Substitutions in a minibinder against a DinB-like protein

The binder covers a mixed surface on a DinB-like domain-containing protein from Actinomycetota. A helix near the target's C-terminus offers small alanines among polar and charged side chains, and the neighbouring loops add acidic, basic and aromatic groups.

Target sequence: MTHEVIDAYKVSGDRFVSIARASSDADMAKVPAENEWNGAFIVHHMADFEIHFAHRILRLLTEENPEIAGYSEDPYPGNLNYAARDWKTSVQLIEATRKTITDVLSRVDEASLSRPGVHSERGAIKLQDIVKSAANHINAHADQLEAALNS

Starting design, a helical minibinder of 90 residues: SEEEAALEALEKLLDAIAEAMENGEGIKRRLSERVMRRIAFILRVFPRKSRELEEAYENGEGGMTEEDYEKAYYRLVRTTYEQIEDTLFP

Predicted starting complex, target first:
């Protein structure tokens, strides 16, 4: 691993997975406050986020200046039935995705981190911006998950 | 400076959120109740992390110099800004 942003991507993923794997069905079901996500919902959101962001990373590595659509997370819990999903499967997806993408990123030239794309709302972006976002985002959810599990 | 830029970026983002809430455009379509609750959580975590960092510095933990503390503080501010932005525009 040769770049700070790739290390952050790996370390943040390891942190989230470690917190989630140490948990139980009972802890995952705890609701911290009215209308707040429980741990299972947080984990499902992160699994769906991982699918989006892994795809973006692959596209930025393989396409010339790809157009990347933003999305809304709001319909996901209802439409994808988060209440019935198995949180352990979501954790496995997050872990496998982070490991796979970290390995891919560790083998690219450093110049590849500057490969450009266009986000529908943010405008011009680089691969490193997406990788950094994935690291920062999962770290925010790791904080949220810790709070939910200990509520 | 890098630290001043990070603080200015956070202030601009908070101003844009406030303007969107008043005018119902732009960022407001991204400010669903769920998104706002997540932003609020990120903002509640910041003071705790800031205090923990300040206390570590004051107690001499890890041999942290004043320069180390300042760099860590502005990294915390920048990370907080980026987490909010990532929440608004996934």
């Amino acid at each position: 691993m040769t770049h700070e942003v790739i290390d952050a991507y790996k370390v943040s993923g390891d942190r989230f997975v470690s917190i989630a794997r140490a948990s139980s069905d009972a802890d995952m079901a705890k609701v911290p406050a009215e209308n707040e996500w429980n741990g299972a919902f947080i984990v499902h959101h992160m699994a769906d986020f991982e699918i989006h962001f892994a795809h973006r990373i692959l596209r930025l590595l393989t396409e010339e200046n790809p157009e990347i659509a933003g999305y809304s997370e709001d319909p996901y819990p209802g439409n994808l039935n988060y209440a019935a999903r198995d949180w352990k499967t979501s954790v496995q997806l997050i872990e496998a995705t982070r490991k796979t993408i970290t390995d891919v990123l560790s083998r690219v030239d450093e110049a590849s981190l500057s490969r450009p794309g266009v986000h529908s709302e943010r405008g011009a972006i680089k691969l490193q911006d997406i990788v950094k976002s994935a690291a920062n985002h999962i770290n925010a959810h790791a904080d949220q998950l810790e709070a939910a599990l200990n509520s | 400076s890098e630290e001043e830029a990070a603080l200015e970026a956070l202030e601009k983002l908070l101003d844009a959120i406030a303007e969107a809430m008043e005018n119902g455009e732009g960022i407001k379509r991204r400010l669903s109740e769920r998104v706002m609750r997540r932003i609020a959580f990120i903002l509640r975590v910041f003071p705790r992390k800031s205090r923990e960092l300040e206390e570590a510095y004051e107690n001499g933990e890890g041999g942290m110099t004043e320069e180390d503390y300042e760099k860590a503080y502005y990294r915390l501010v920048r990370t907080t800004y980026e987490q909010i932005e990532d929440t608004l525009f996934p």

At the start, the binder's third and fourth helices meet the target helix from K132 to A147, while its tail reaches target Y71 and the loop from H119 to R122. All structures and outcomes here are computed rather than measured, so the effects are plausible but unverified.

Mutant 1. R34I+Q83A+P90W comes out far behind the starting design in the prediction. In the starting binder, Q83 hydrogen-bonds to the backbone of target N136, P90 rests against target Y71, and R34 only grazes the surface. The mutant has no reliable placement on the target. Alanine cannot make the glutamine's bond and tryptophan may crowd the tail, but their effects cannot be separated.

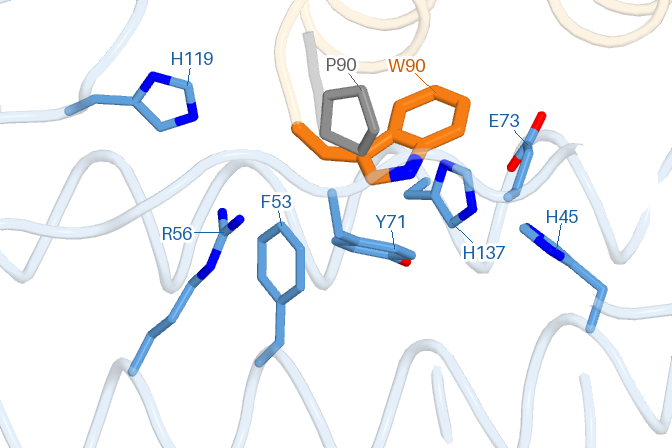
P90W, with the old side chain in gray, the new one in orange, and target residues including R56, Y71 and H119 in blue. Each close-up shows one of several predicted models, with close polar atoms joined by dashes; the discussion ignores those that don't recur across predictions.

Mutant 2. E85Y is predicted to improve binding and becomes the working design. Binder E85, in the fourth helix, hydrogen-bonds to target R122 through its backbone, whereas the tyrosine packs against that arginine. An aromatic ring offers a broad surface to arginine's long chain and flat charged tip, which probably explains the gain.

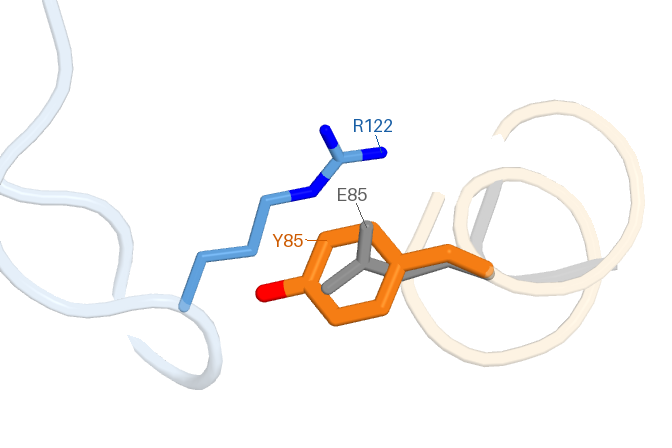
E85Y beside target R122.

Mutant 3. R37P+F41Y+F89I gives a large predicted loss. In the working design, F41 lies against target D143, Q144 and A147, F89 touches target E121, and R37 skims a loop. The mutant's position is too uncertain to assign new contacts. Proline may distort the third helix, which carries F41, although either change of aromatic residue could also contribute.

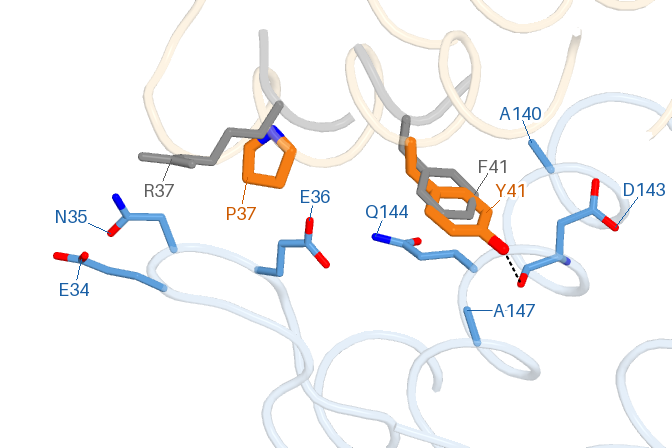
F41Y and R37P, with target E34, N35, E36, D143, Q144 and A147.

Mutant 4. R38H+K49R+F89Q is predicted to impair binding severely. At binder position 38, in the third helix, histidine keeps the hydrogen bond to target H141 but loses the salt bridge to target E73. R49 preserves the lysine's pairing with target D143 while approaching the like charge of target R15. In the tail, Q89 leans on target R122 instead of E121. These contacts do not single out a cause.

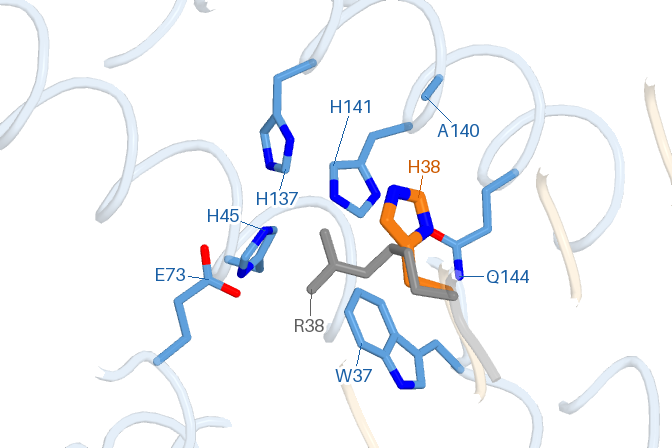
R38H among target W37, E73, H137 and H141.

Mutant 5. F41L+I42N+D86N falls far behind the working design in the prediction. No dependable bound arrangement emerges. Binder D86 ordinarily forms a salt bridge with target R122 and a hydrogen bond with target S133, and asparagine lacks the charge for the former. Removing the ring at 41 and making 42 polar may weaken the third helix's packing as well.

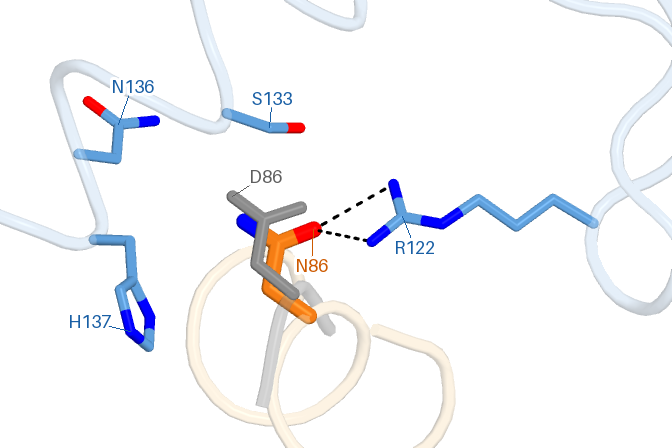
D86N with target R122, S133, N136 and H137.

Mutant 6. For R38N+E82D+P90D, the predicted loss is large. The model cannot place this binder with confidence. Shorter side chains may fail to reach from binder position 38 to target E73 and H141, or from 82 to target K132 and N136. Aspartate also puts a charge where proline lay against target Y71.

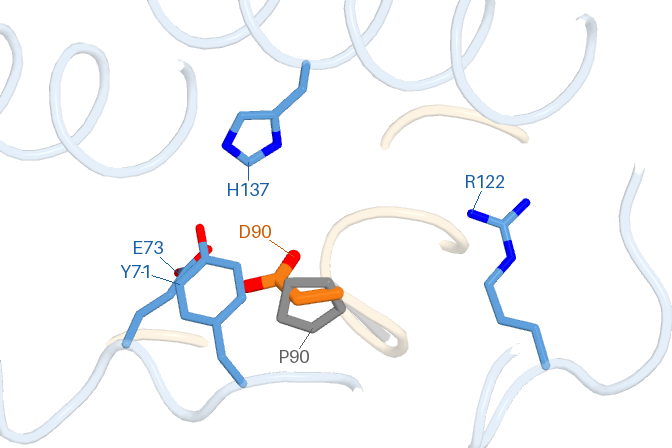
P90D near target Y71, E73, R122 and H137.

Mutant 7. I42M comes out behind in the prediction. Both side chains at this third-helix position only brush target A140, so the contacts do not explain the result. Branched isoleucine may simply fit the binder's own structure better than flexible methionine.

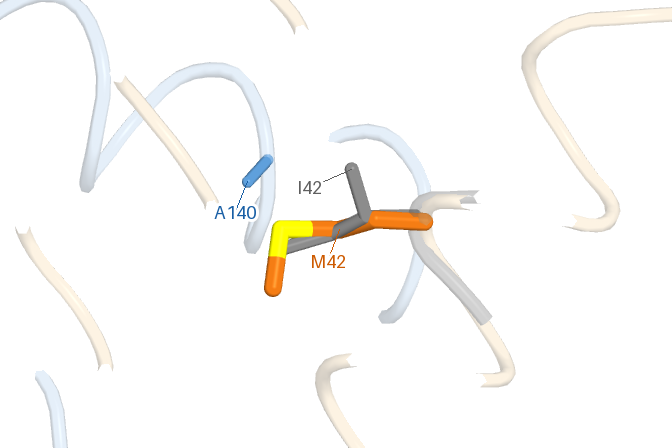
I42M next to target A140.

Mutant 8. R29F+V35S+P90R is predicted to impair binding greatly. Binder R90 keeps the proline's contacts and adds packing against target F49 and F53, a salt bridge to E73 and a hydrogen bond to H137. In the binder's second helix, however, F29 gives up the salt bridge to target E121, while position 35 stays marginal. That lost pair, or the cost of burying arginine, may outweigh the added contacts.

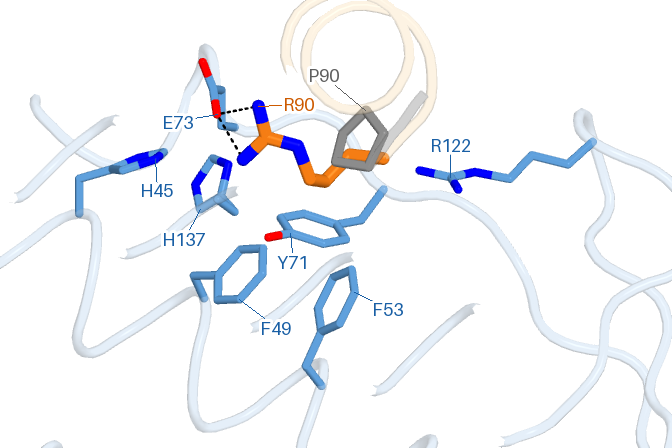
P90R among target F49, F53, Y71, E73 and H137.

Mutant 9. R34Q+F41N+E82Q brings a large predicted loss. Binder Q34 only grazes target W37, where arginine packed. N41 retains a faint touch on target Q144 in place of the ring's broad contact. Q82 still hydrogen-bonds to target N136 but cannot form the salt bridge to target K132. The loss plausibly reflects a thinner interface along both helices.

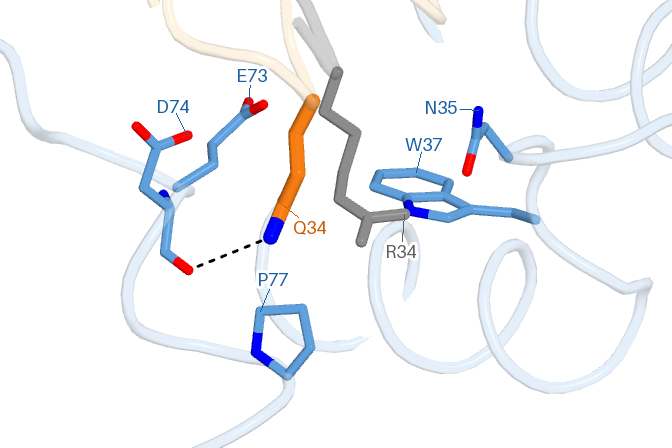
R34Q with target W37, E73, D74 and P77.

Mutant 10. With R38K+E82M+F89H, the design comes out behind in the prediction. Binder K38 keeps the salt bridge to target E73 but trades target H141 for W37. M82 loses both the pairing with target K132 and the hydrogen bond to target N136. H89 gains a hydrogen bond to target E121, apparently too little to compensate.

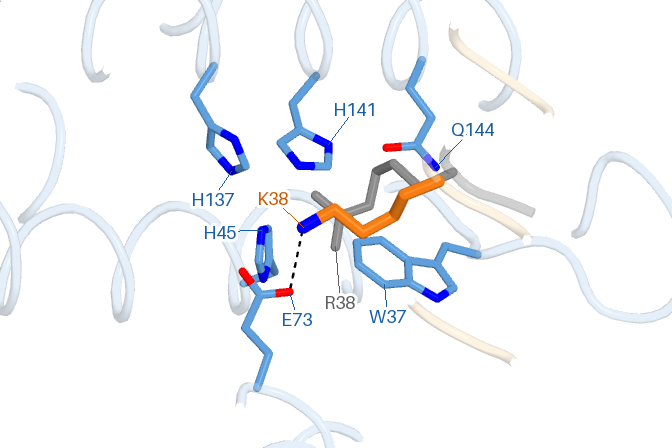
R38K with target W37, E73 and H141.

Mutant 11. A18R+R48E+A72Q leaves predicted binding about level and is not carried forward. None of these positions, in the first, third and fourth helices, holds a lasting contact with the target before or after. Binder R78 is no longer close to the like charge of target K132, with no evident benefit.

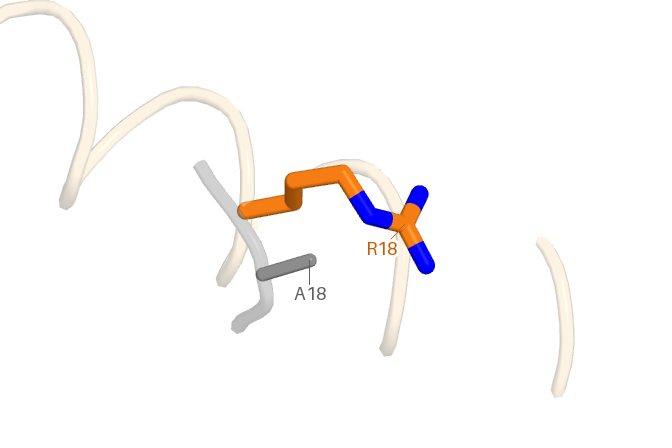
A18R, with no target residue near enough to draw.

Mutant 12. G26N+K49R+T79I yields a predicted gain, and all three substitutions join E85Y in the working design. Binder position 26 stays off the target, and 79 still only skims target N136. R49, in the third helix, keeps the salt bridge to target D143 despite nearby target R15. The contacts leave the gain unexplained, but it suggests that K49R was not the main problem in mutant 4.

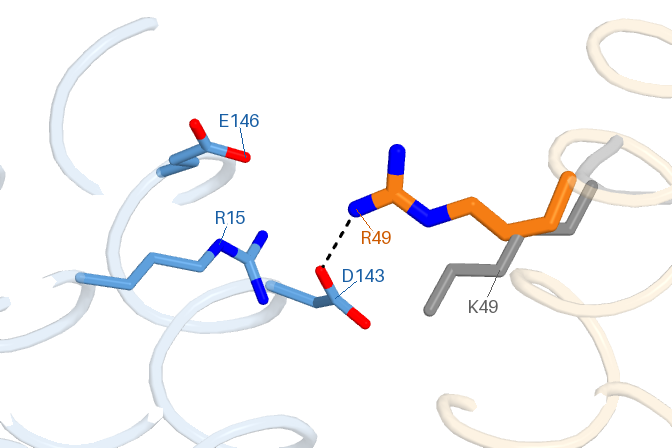
K49R near target R15, D143 and E146.

Mutant 13. R34Q+I42M+E82I lands far behind the new working design in the prediction. Its placement on the target is unresolved. Beforehand, binder R34 packs against target W37 and pairs with target D74, while binder E82 pairs with target K132. Removing both charges probably costs these anchors, and I42M was already unfavorable alone.

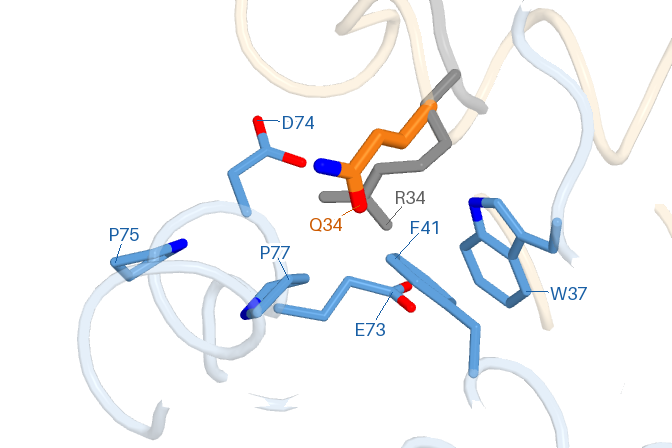
R34Q beside target W37, E73, D74 and P77.

Mutant 14. E11R+M21A+R38Q comes out ahead in the prediction and becomes the working design. Binder positions 11 and 21, in the first helix, make no persistent target contact in either form. Q38 still packs against target H141 but gives up the salt bridge to target E73, so that pair appears dispensable here. A neutral amide may be easier to bury beside the target's histidines, though the first-helix substitutions could equally be responsible.

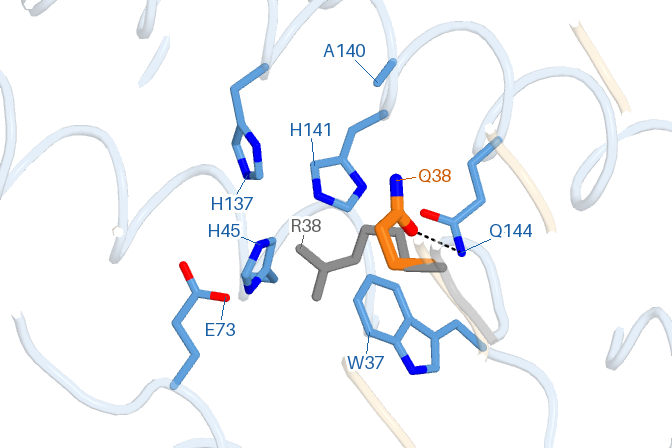
R38Q among target H45, E73, H137 and H141.

Mutant 15. R34H+Q38E+Q83L is predicted to impair binding. Binder H34 gains packing and a hydrogen bond to target E73 but loses the salt bridge to target D74. E38 hydrogen-bonds to target H45, yet sets a negative charge near target E73. L83 keeps the glutamine's packing without its bond to the backbone of target N136. Packing also thins at binder F41, V45 and E82. Repulsion and lost polar bonds may together outweigh the additions.

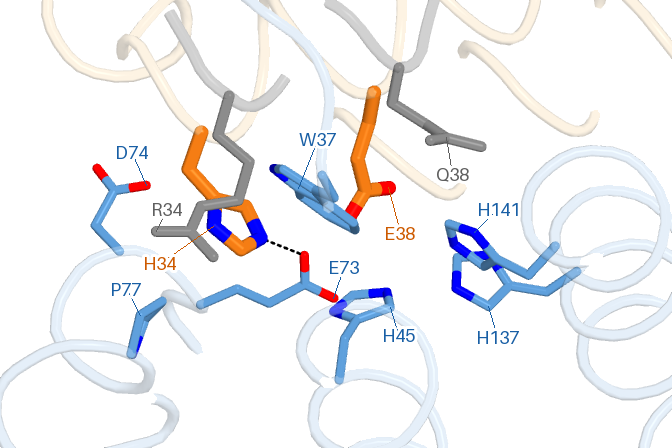
R34H and Q38E, with target W37, H45, E73, D74 and H141.

Mutant 16. R37K+F41Y+F89L produces a large predicted loss. Binder K37 rests on target N35 as arginine did, and L89 adds packing against target E121 and R122, while binder R30 stops packing against E121. Y41 keeps target Q144 but loses D143 and A147. The added hydroxyl may displace the ring from this patch, although no mutant tests F41Y alone.

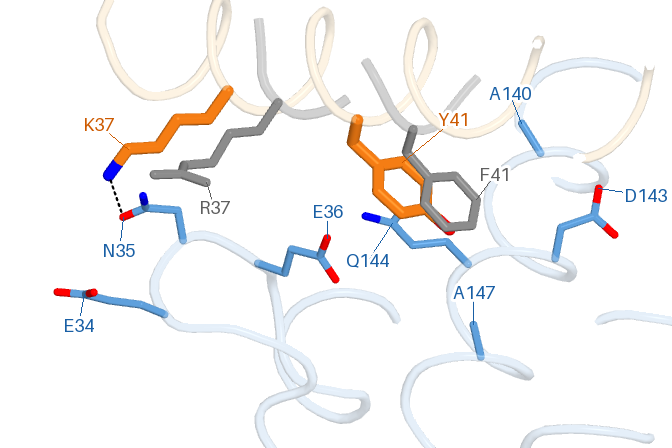
F41Y and R37K, with target N35, D143, Q144 and A147.

The best design overall is mutant 14, which carries E11R+M21A+G26N+R38Q+K49R+T79I+E85Y. It comes out far ahead of the start in the prediction, with a confidently modelled interface.

Final sequence: SEEEAALEALRKLLDAIAEAAENGENIKRRLSERVMRQIAFILRVFPRRSRELEEAYENGEGGMTEEDYEKAYYRLVRITYEQIYDTLFP

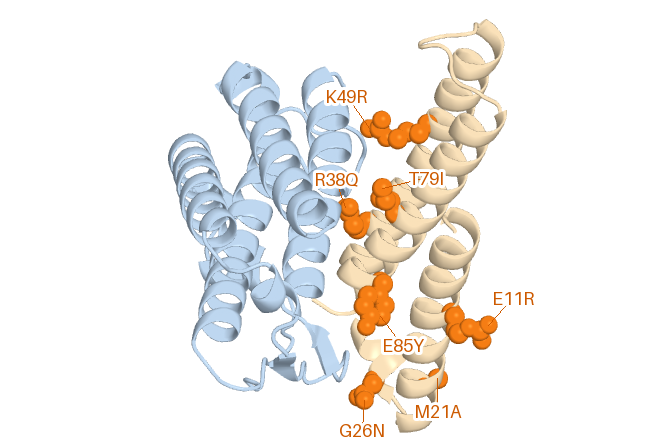
The whole final complex, with the target in pale blue, the binder in pale orange, and side chains that differ from the start as orange spheres.

Along the target helix, the predictions favor a nonpolar ring accompanied by matched charges and hydrogen bonds. That means phenylalanine at binder position 41 against target D143, Q144 and A147, a positive side chain at 49 for target D143, glutamate at 82 for target K132, and glutamine at 83 for the backbone of target N136. Neutral glutamine serves at 38, beside target H141. Toward the loops, they favor arginines at binder positions 30 and 34 for target E121 and D74, and tyrosine at 85 with aspartate at 86 for target R122. Only the tyrosine's benefit is shown in isolation.

The predictions disfavor methionine at binder position 42. Every mutant that replaces binder R34, F41, E82, Q83, D86, F89 or P90 also falls behind, though always with other substitutions present. They therefore favor keeping those residues, and avoiding new contacts that come at the expense of the ring at 41 or the salt bridges to target D74, R122 and K132.